# Mutating a helical minibinder against a Saccharothrix CBM2 domain

The target is a CBM2 domain-containing protein from Saccharothrix, and the sequence shown may be just one domain of it. The site is a face of β-strands bordered by loops that carry exposed aromatic side chains.

Target: MITLTTTAAAAPAIGSSPVPAQVECRVEHTVTDFGFGFNALLKVTNTGPDPVTGWRVEFDLSPNAVIKTTFGGRFTSSSGHIQVNAPDWLPTLAPGRYANIGFNGSKPTGTGVTASNVTLDDVPCTT

Starting binder, 93 residues: LALFRLSSAEEQAKVLLRQLRAIVEMSQRPKFAEEAIDAVLEFFGFSKSEREEIKRAYREYGARGEVERFMREAKKLIKRILREHGLNVDFLQ

Backbone model:
Amino acid sequence: MITLTTTAAAAPAIGSSPVPAQVECRVEHTVTDFGFGFNALLKVTNTGPDPVTGWRVEFDLSPNAVIKTTFGGRFTSSSGHIQVNAPDWLPTLAPGRYANIGFNGSKPTGTGVTASNVTLDDVPCTT
Amino acid sequence: LALFRLSSAEEQAKVLLRQLRAIVEMSQRPKFAEEAIDAVLEFFGFSKSEREEIKRAYREYGARGEVERFMREAKKLIKRILREHGLNVDFLQ
Repeated sequence: MITLTTTAAAAPAIGSSPVPAQVECRVEHTVTDFGFGFNALLKVTNTGPDPVTGWRVEFDLSPNAVIKTTFGGRFTSSSGHIQVNAPDWLPTLAPGRYANIGFNGSKPTGTGVTASNVTLDDVPCTT
Repeated sequence: LALFRLSSAEEQAKVLLRQLRAIVEMSQRPKFAEEAIDAVLEFFGFSKSEREEIKRAYREYGARGEVERFMREAKKLIKRILREHGLNVDFLQ
């Protein structure tokens, strides 16, 4: 990389700015509605060229649904807008690697359930 | 095991098996995987002793990276447990 920074220092620490991580992702999700509850699995794959460290997956859960059990990440909420942080045992998603984010919960019978607008580090995932 | 009676037993069993595979195929420390397995099985209504049987299969196979062997043993255990509760599970062949 040819840096455009000049000069002020004599040193070769001519800083190119760090290239920001390129985040691209794909989500495969399955949501099963069994009436008074639901089950879900979101497989979020890093499809970009860079590792994603300290990753954060977010999505919108139907407002009438409440998460009861979780796996695959550190969930910070149980309804509405859901944030899932990288757990200690999976701090980084290398290119091509994925997180299996699972959750099960309750909802009023006769209401629908969706998990939508999935992002990885604020980048919308493709489906 | 009310979920299997109040909803399609085939669908619930497939969901359960999919969630167990998702937990085990990720490279996580065994303690965290066992906690996740236990929580999922509890949601589906398995008793403590039934959950322990499946966690033992995890420790023997899944924790060692033998995901397909774990899945075969877990399916066998789940099939037996559901039959003991009077549920038809022939679809799990």

The binder initially laid its second helix across the strands, near target residues L41, F71, N100 and N104. Its first helix met the target's F34 and F36, a loop met the target's W89, and its third helix added further packing.

All structures and binding effects described here were computed, not measured. Each variant was built on the reference, meaning the best design up to that point, and compared with it.

## Q19->F

If tested, Q19->F was expected to come out far behind the reference. Binder Q19, in the second helix, had hydrogen-bonded to the target's N104 and A40 backbone while packing against F71. The variant had no reliable pose. Phenylalanine cannot form those bonds, which probably outweighed any benefit from a ring near F71.

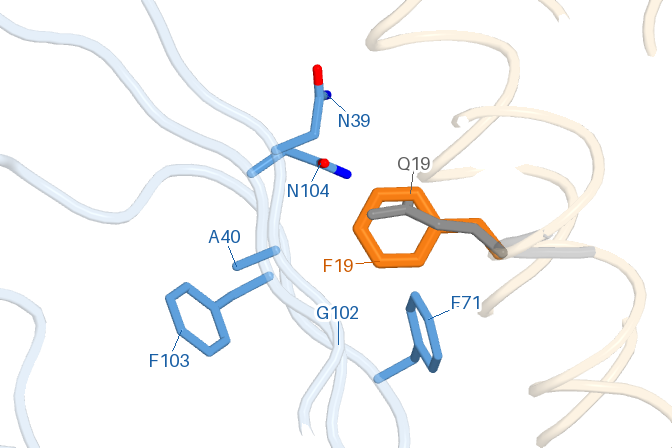
Q19->F laid onto the earlier pose near target A40, F71 and N104, with the old side chain gray, the new one orange and target residues blue. Here and below, any dashes link polar atoms that lie close in one sampled model; the discussion ignores those that don't recur across predictions.

## S7->K

Predicted binding after S7->K was much worse than that of the reference. Serine, in a binder loop, had only grazed target F34. Lysine reached target F36, but the binder shifted, separating its L3 from F34 and its L6 from F36. The new contact apparently came at the expense of established packing.

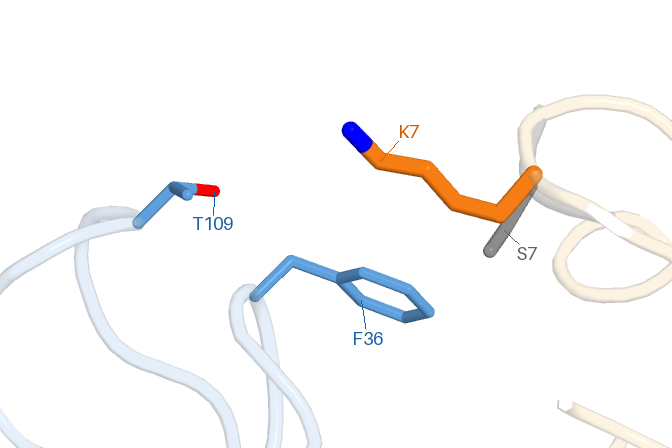
S7->K near target F36 and T109, with the old binder laid onto the new pose.

## R18->H

The binder with R18->H was a much weaker predicted hit than the reference. Arginine in the second helix had rested against target L41, and with histidine no dependable placement emerged. A short, rigid ring may be a poor substitute for arginine's long, flexible stem.

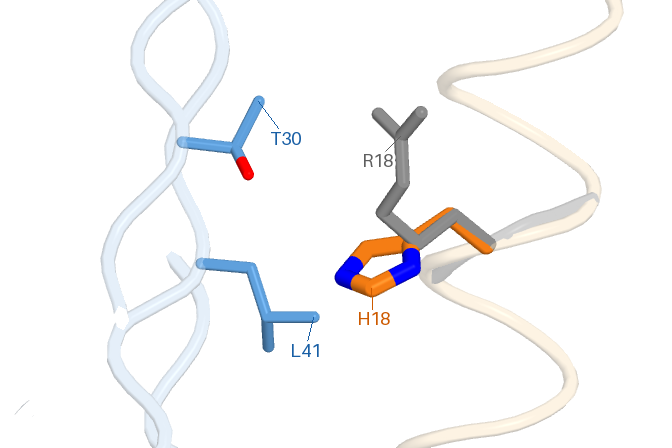
R18->H laid onto the earlier pose beside target T30 and L41.

## S7->M

The S7->M variant showed a predicted loss of affinity. Like lysine, methionine exchanged a glancing touch on target F34 for packing on F36. Binder R29 gained target W89 and binder F43 gained target K68, but binder A22 left target F71, and both A22 and E25 lost their hydrogen bonds to target N100. A longer side chain here, charged or not, seemed to unsettle other parts of the interface.

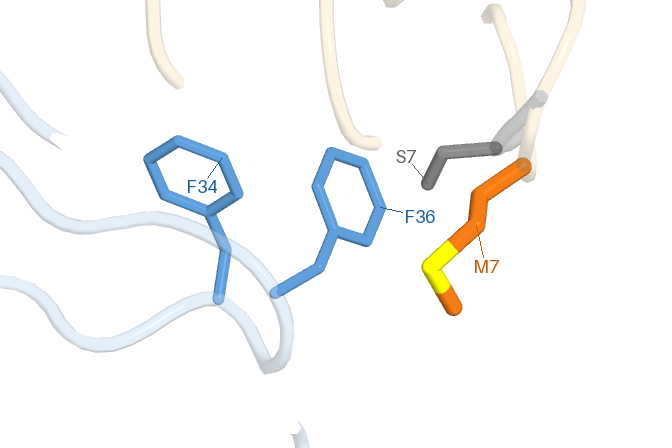
S7->M near target F34 and F36, with the old binder laid onto the new pose.

## A22->I

The model suggested that A22->I left affinity far lower than before. Binder A22 had nestled among the target's L41, F71 and N100, its backbone hydrogen-bonded to N100. Isoleucine kept no stable contact, and as the binder shifted, its R18 also left L41. The branched side chain was probably too large to let the second helix sit close.

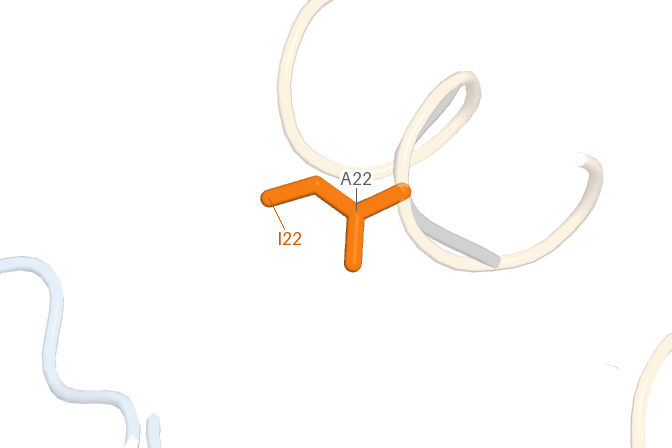
A22->I, with the old binder laid onto the new pose and no target residue near enough to draw.

## Q12->E

With Q12->E in place, the binder was predicted to bind much more loosely. Glutamine in the second helix had lain against target F34, whereas the variant found no convincing pose. The shapes are nearly identical, so the likely cause was the negative charge beside an aromatic ring, or the loss of a hydrogen-bond donor.

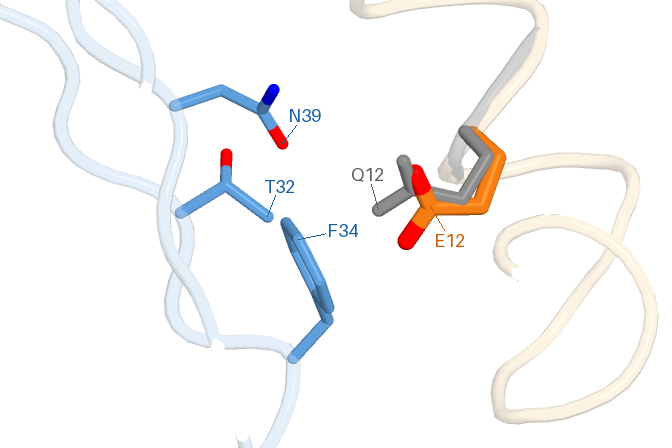
Q12->E laid onto the earlier pose near target T32, F34 and N39.

## F43->N

F43->N was expected to finish far behind the reference. Binder F43, in the third helix, had covered the target's F34, T69, N104 and G105. With asparagine, the binder could not be placed reliably. Glycine leaves a strand surface open for a broad ring to lie on, and a small amide presumably could not fill that space.

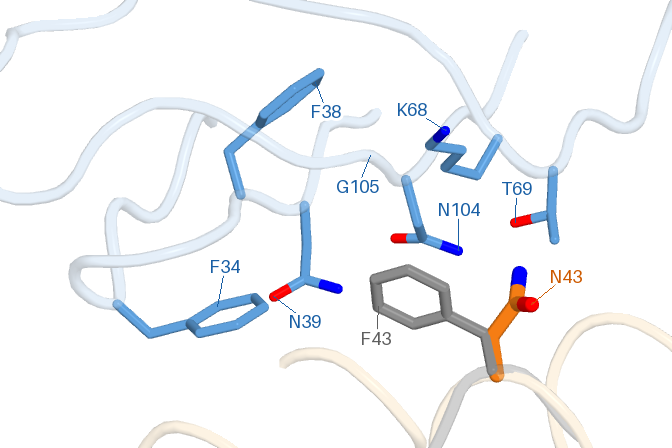
F43->N laid onto the earlier pose near target F34, T69, N104 and G105.

## A39->L

Modelled binding after A39->L was far worse than that of the reference. Binder A39, also in the third helix, had only brushed target T69, and the leucine variant had no trustworthy pose. Crowding was plausible, although so slight a contact did not explain the result.

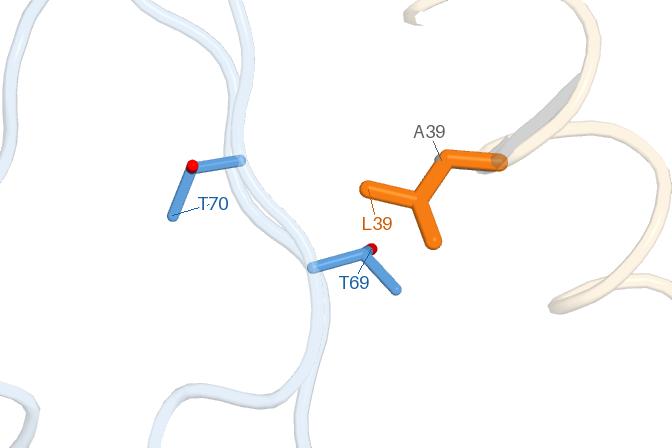
A39->L laid onto the earlier pose beside target T69 and T70.

## F43->E

The binder with F43->E was a far weaker predicted hit. Phenylalanine's packing across target F34, T69, N104 and G105 again gave way to an uncertain pose. Glutamate might have paired with the target's nearby K68, but a charged group was apparently no replacement for the nonpolar ring.

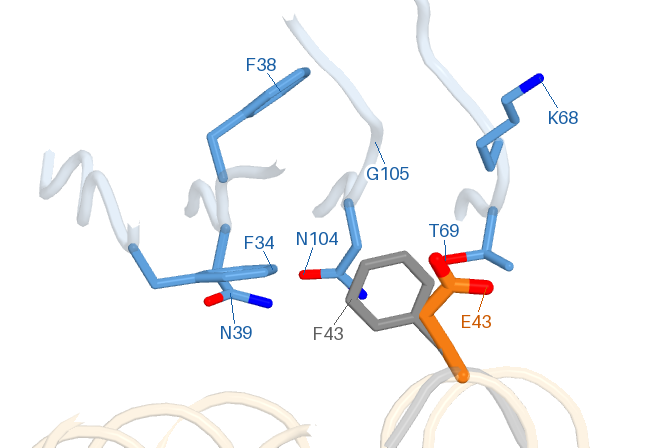
F43->E laid onto the earlier pose near target F34, K68, T69 and N104.

## R18->L, R29->F and F32->Y

Together, R18->L, R29->F and F32->Y gave a predicted affinity gain. Binder L18 kept arginine's contact with target L41 and added T30. In the binder's loop, F29 packed against target W89, where arginine had only skimmed D88 and W89. Binder Y32, in the third helix, retained phenylalanine's contact with W89.

Elsewhere, binder E25 gained a hydrogen bond to target Y98 and binder M26 reached target L90, while binder Q28 left W89. Aromatic packing around the tryptophan may have helped, but this variant could not separate the mutations. It became the reference.

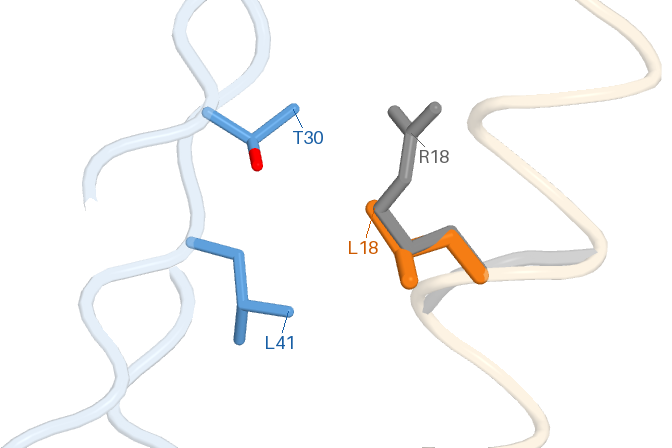
R18->L beside target T30 and L41.

## L18->R

The model suggested that L18->R raised affinity further. The restored arginine packed on target L41 without leucine's contact to T30, and binder L3 lost target F36, so the contacts did not explain the gain. The reversal did indicate that the previous improvement came from R29->F, F32->Y or both. This variant became the reference, carrying those two mutations forward.

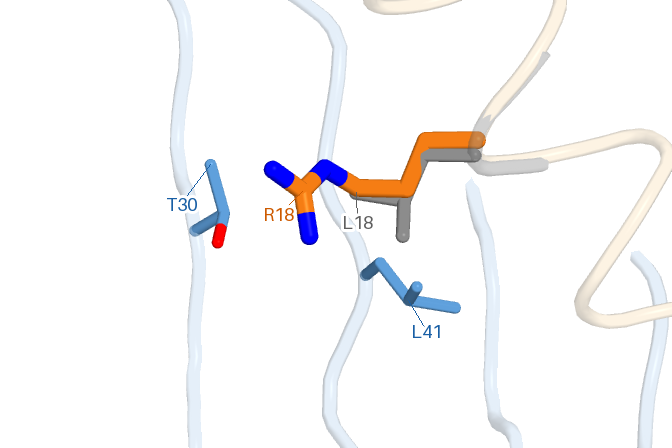
L18->R beside target T30 and L41.

## Y32->N

Once Y32->N was introduced, the binder was predicted to hold the target much more loosely. Binder Y32 had leaned on target W89, and with asparagine no clear pose remained. Both phenylalanine and tyrosine had made this contact, suggesting that the tryptophan needed a large ring beside it.

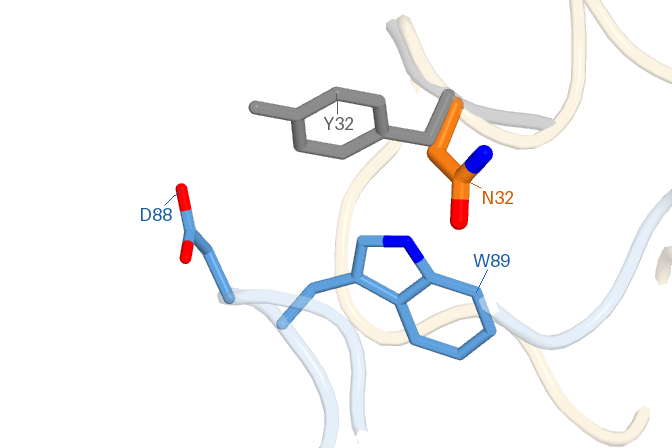
Y32->N laid onto the earlier pose near target D88 and W89.

## L6->I, S7->F and Q19->L

If tested, the combination of L6->I, S7->F and Q19->L was expected to trail the reference badly. Binder L6 had packed on target F36, S7 had grazed F34, and Q19 had bonded to A40 and N104. The variant could not be positioned with confidence. Enlarging position 7 and removing the amide at 19 both echoed earlier losses, but no single mutation could be blamed.

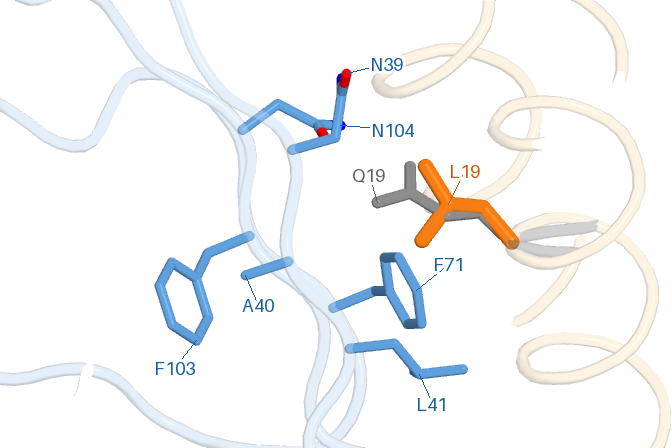
Q19->L laid onto the earlier pose near target A40, F71 and N104.

## E25->R

Predicted binding after E25->R was much poorer than that of the reference. Binder E25, at the end of the second helix, had hydrogen-bonded to target Y98 and N100. Arginine found no lasting partner, and the pose moved, breaking the bonds from binder Q12 to target N39 and from binder Q19 to target A40. The target's hydroxyl and amide probably suited an acceptor better than a long, positive donor.

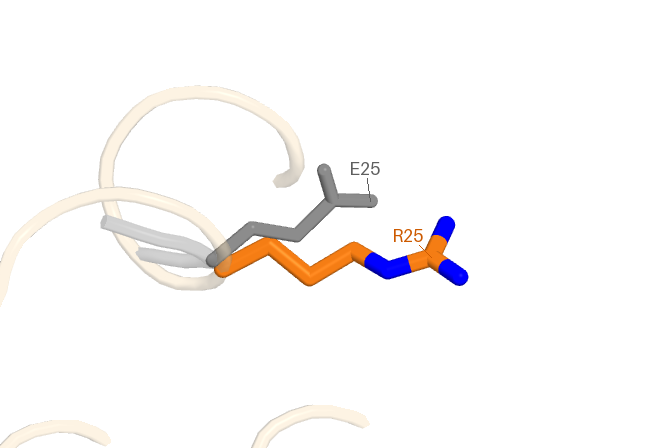
E25->R, with the old binder laid onto the new pose and no target residue within drawing range.

## S27->D

The binder with S27->D was a stronger predicted hit than the reference. Serine in this binder loop had made no consistent target contact, and aspartate only brushed W89. Its neighbours changed more: binder M26 gained target Y98 and binder Q28 returned to W89, while binder F29 left it. Aspartate may therefore have acted by adjusting the loop's shape. This variant became the reference.

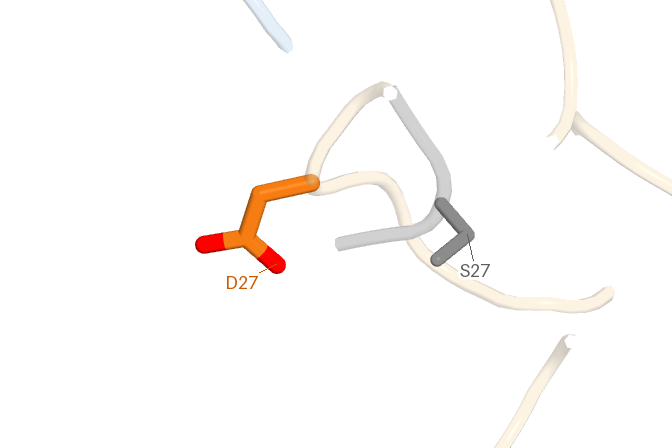
S27->D, with the old binder laid onto the new pose and no target residue close enough to show.

## L3->I, Q19->L and F43->Y

Combining L3->I, Q19->L and F43->Y produced a large predicted affinity loss. Binder position 3 moved from target F34 to F36. Binder L19 packed on target N39 in place of glutamine's bonds to A40 and N104 and its contact with F71. Binder Y43 kept most of phenylalanine's packing and added a hydrogen bond to the target's G105 backbone.

The pose shifted, however, and binder R18 and A22 both left target L41. Losing Q19 was a plausible cause, though the mutations were not isolated.

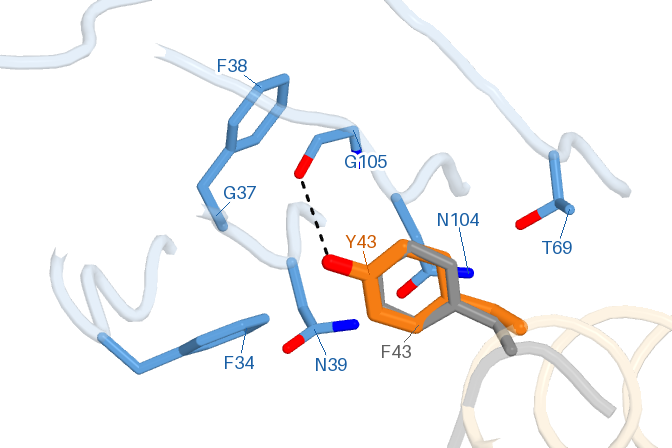
F43->Y near target F34, T69, N104 and G105.

## F43->Q

The model suggested that F43->Q left affinity far below that of the reference. Binder F43 had spanned target F34, K68, T69, N104 and G105, and glutamine yielded no credible pose. Since neutral amides fared as poorly as glutamate, the missing ring seemed a better explanation than charge.

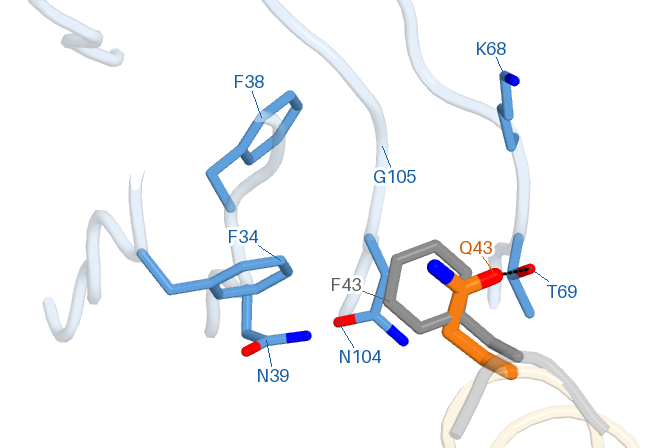
F43->Q laid onto the earlier pose near target F34, K68, T69 and N104.

## L3->Y, A22->I and I23->V

With L3->Y, A22->I and I23->V, the binder was predicted to bind far less tightly. Binder Y3 added target F36 to leucine's contact with F34, and V23 stayed on target F71. Binder I22, however, only grazed L41 and N100, losing alanine's close fit. The hydrogen bonds from binder Q12 to target N39, Q19 to A40 and E25 to Y98 also disappeared. A22->I was the likeliest cause, given its earlier result alone, although the others may have contributed.

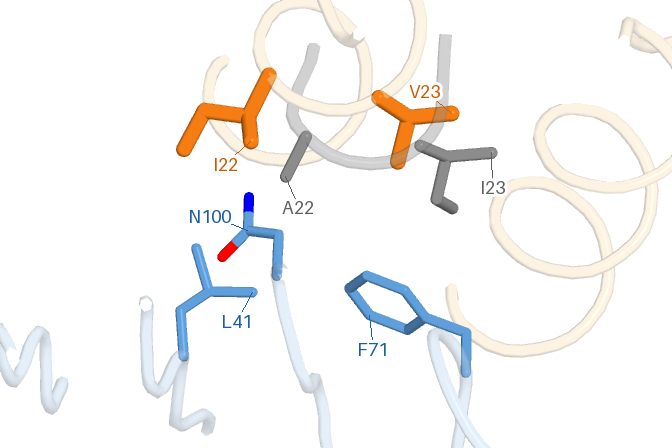
A22->I and I23->V near target L41, F71 and N100.

## What the predictions favor against this target

The best design carried S27->D, R29->F and F32->Y. Its predicted binding was far better than that of the starting binder, and its interface was modelled with confidence.

Final binder: LALFRLSSAEEQAKVLLRQLRAIVEMDQFPKYAEEAIDAVLEFFGFSKSEREEIKRAYREYGARGEVERFMREAKKLIKRILREHGLNVDFLQ

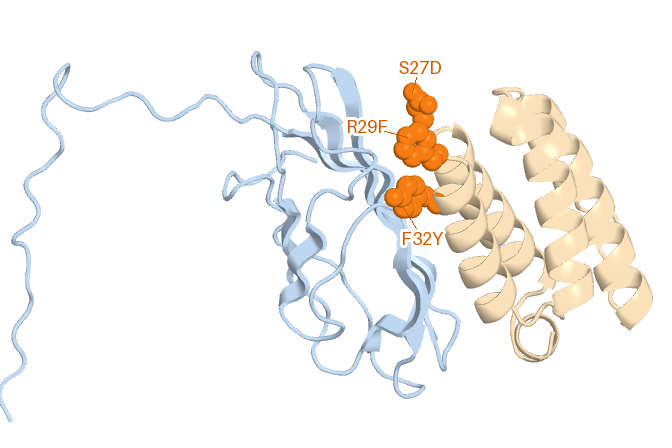
The whole final complex, with the target pale blue, the binder pale orange and side chains that differ from the start as orange spheres.

Across the strands, the predictions favored a close-fitting second helix with specific polar partners. Binder Q19 supplied an amide for the target's A40 backbone and N104, and Q12 another for N39 beside F34. A small A22 let the helix approach target L41, F71 and N100, while an acidic E25 met Y98 and N100. Against target L41, arginine at binder position 18 was preferred to leucine or histidine.

Nonpolar packing surrounded these bonds. Binder F43 supplied a broad ring over target F34, T69, N104 and G105. Binder L3 and L6 covered target F34 and F36, and I23 and V40 flanked target F71, though these residues were never varied alone. Around target W89, the predictions favored an aromatic ring at binder position 32, with M26 and Q28 in contact and aspartate at 27. Binder F29 was retained, but its individual value remained unresolved.

The predictions argued against extra bulk at binder positions 7, 22 and 39, small or flexible polar replacements for the rings at 32 and 43, nonpolar residues at 19, a negative charge at 12 and a positive one at 25. They favored adjusting the region around target W89 while preserving the central helix's fit and hydrogen bonds.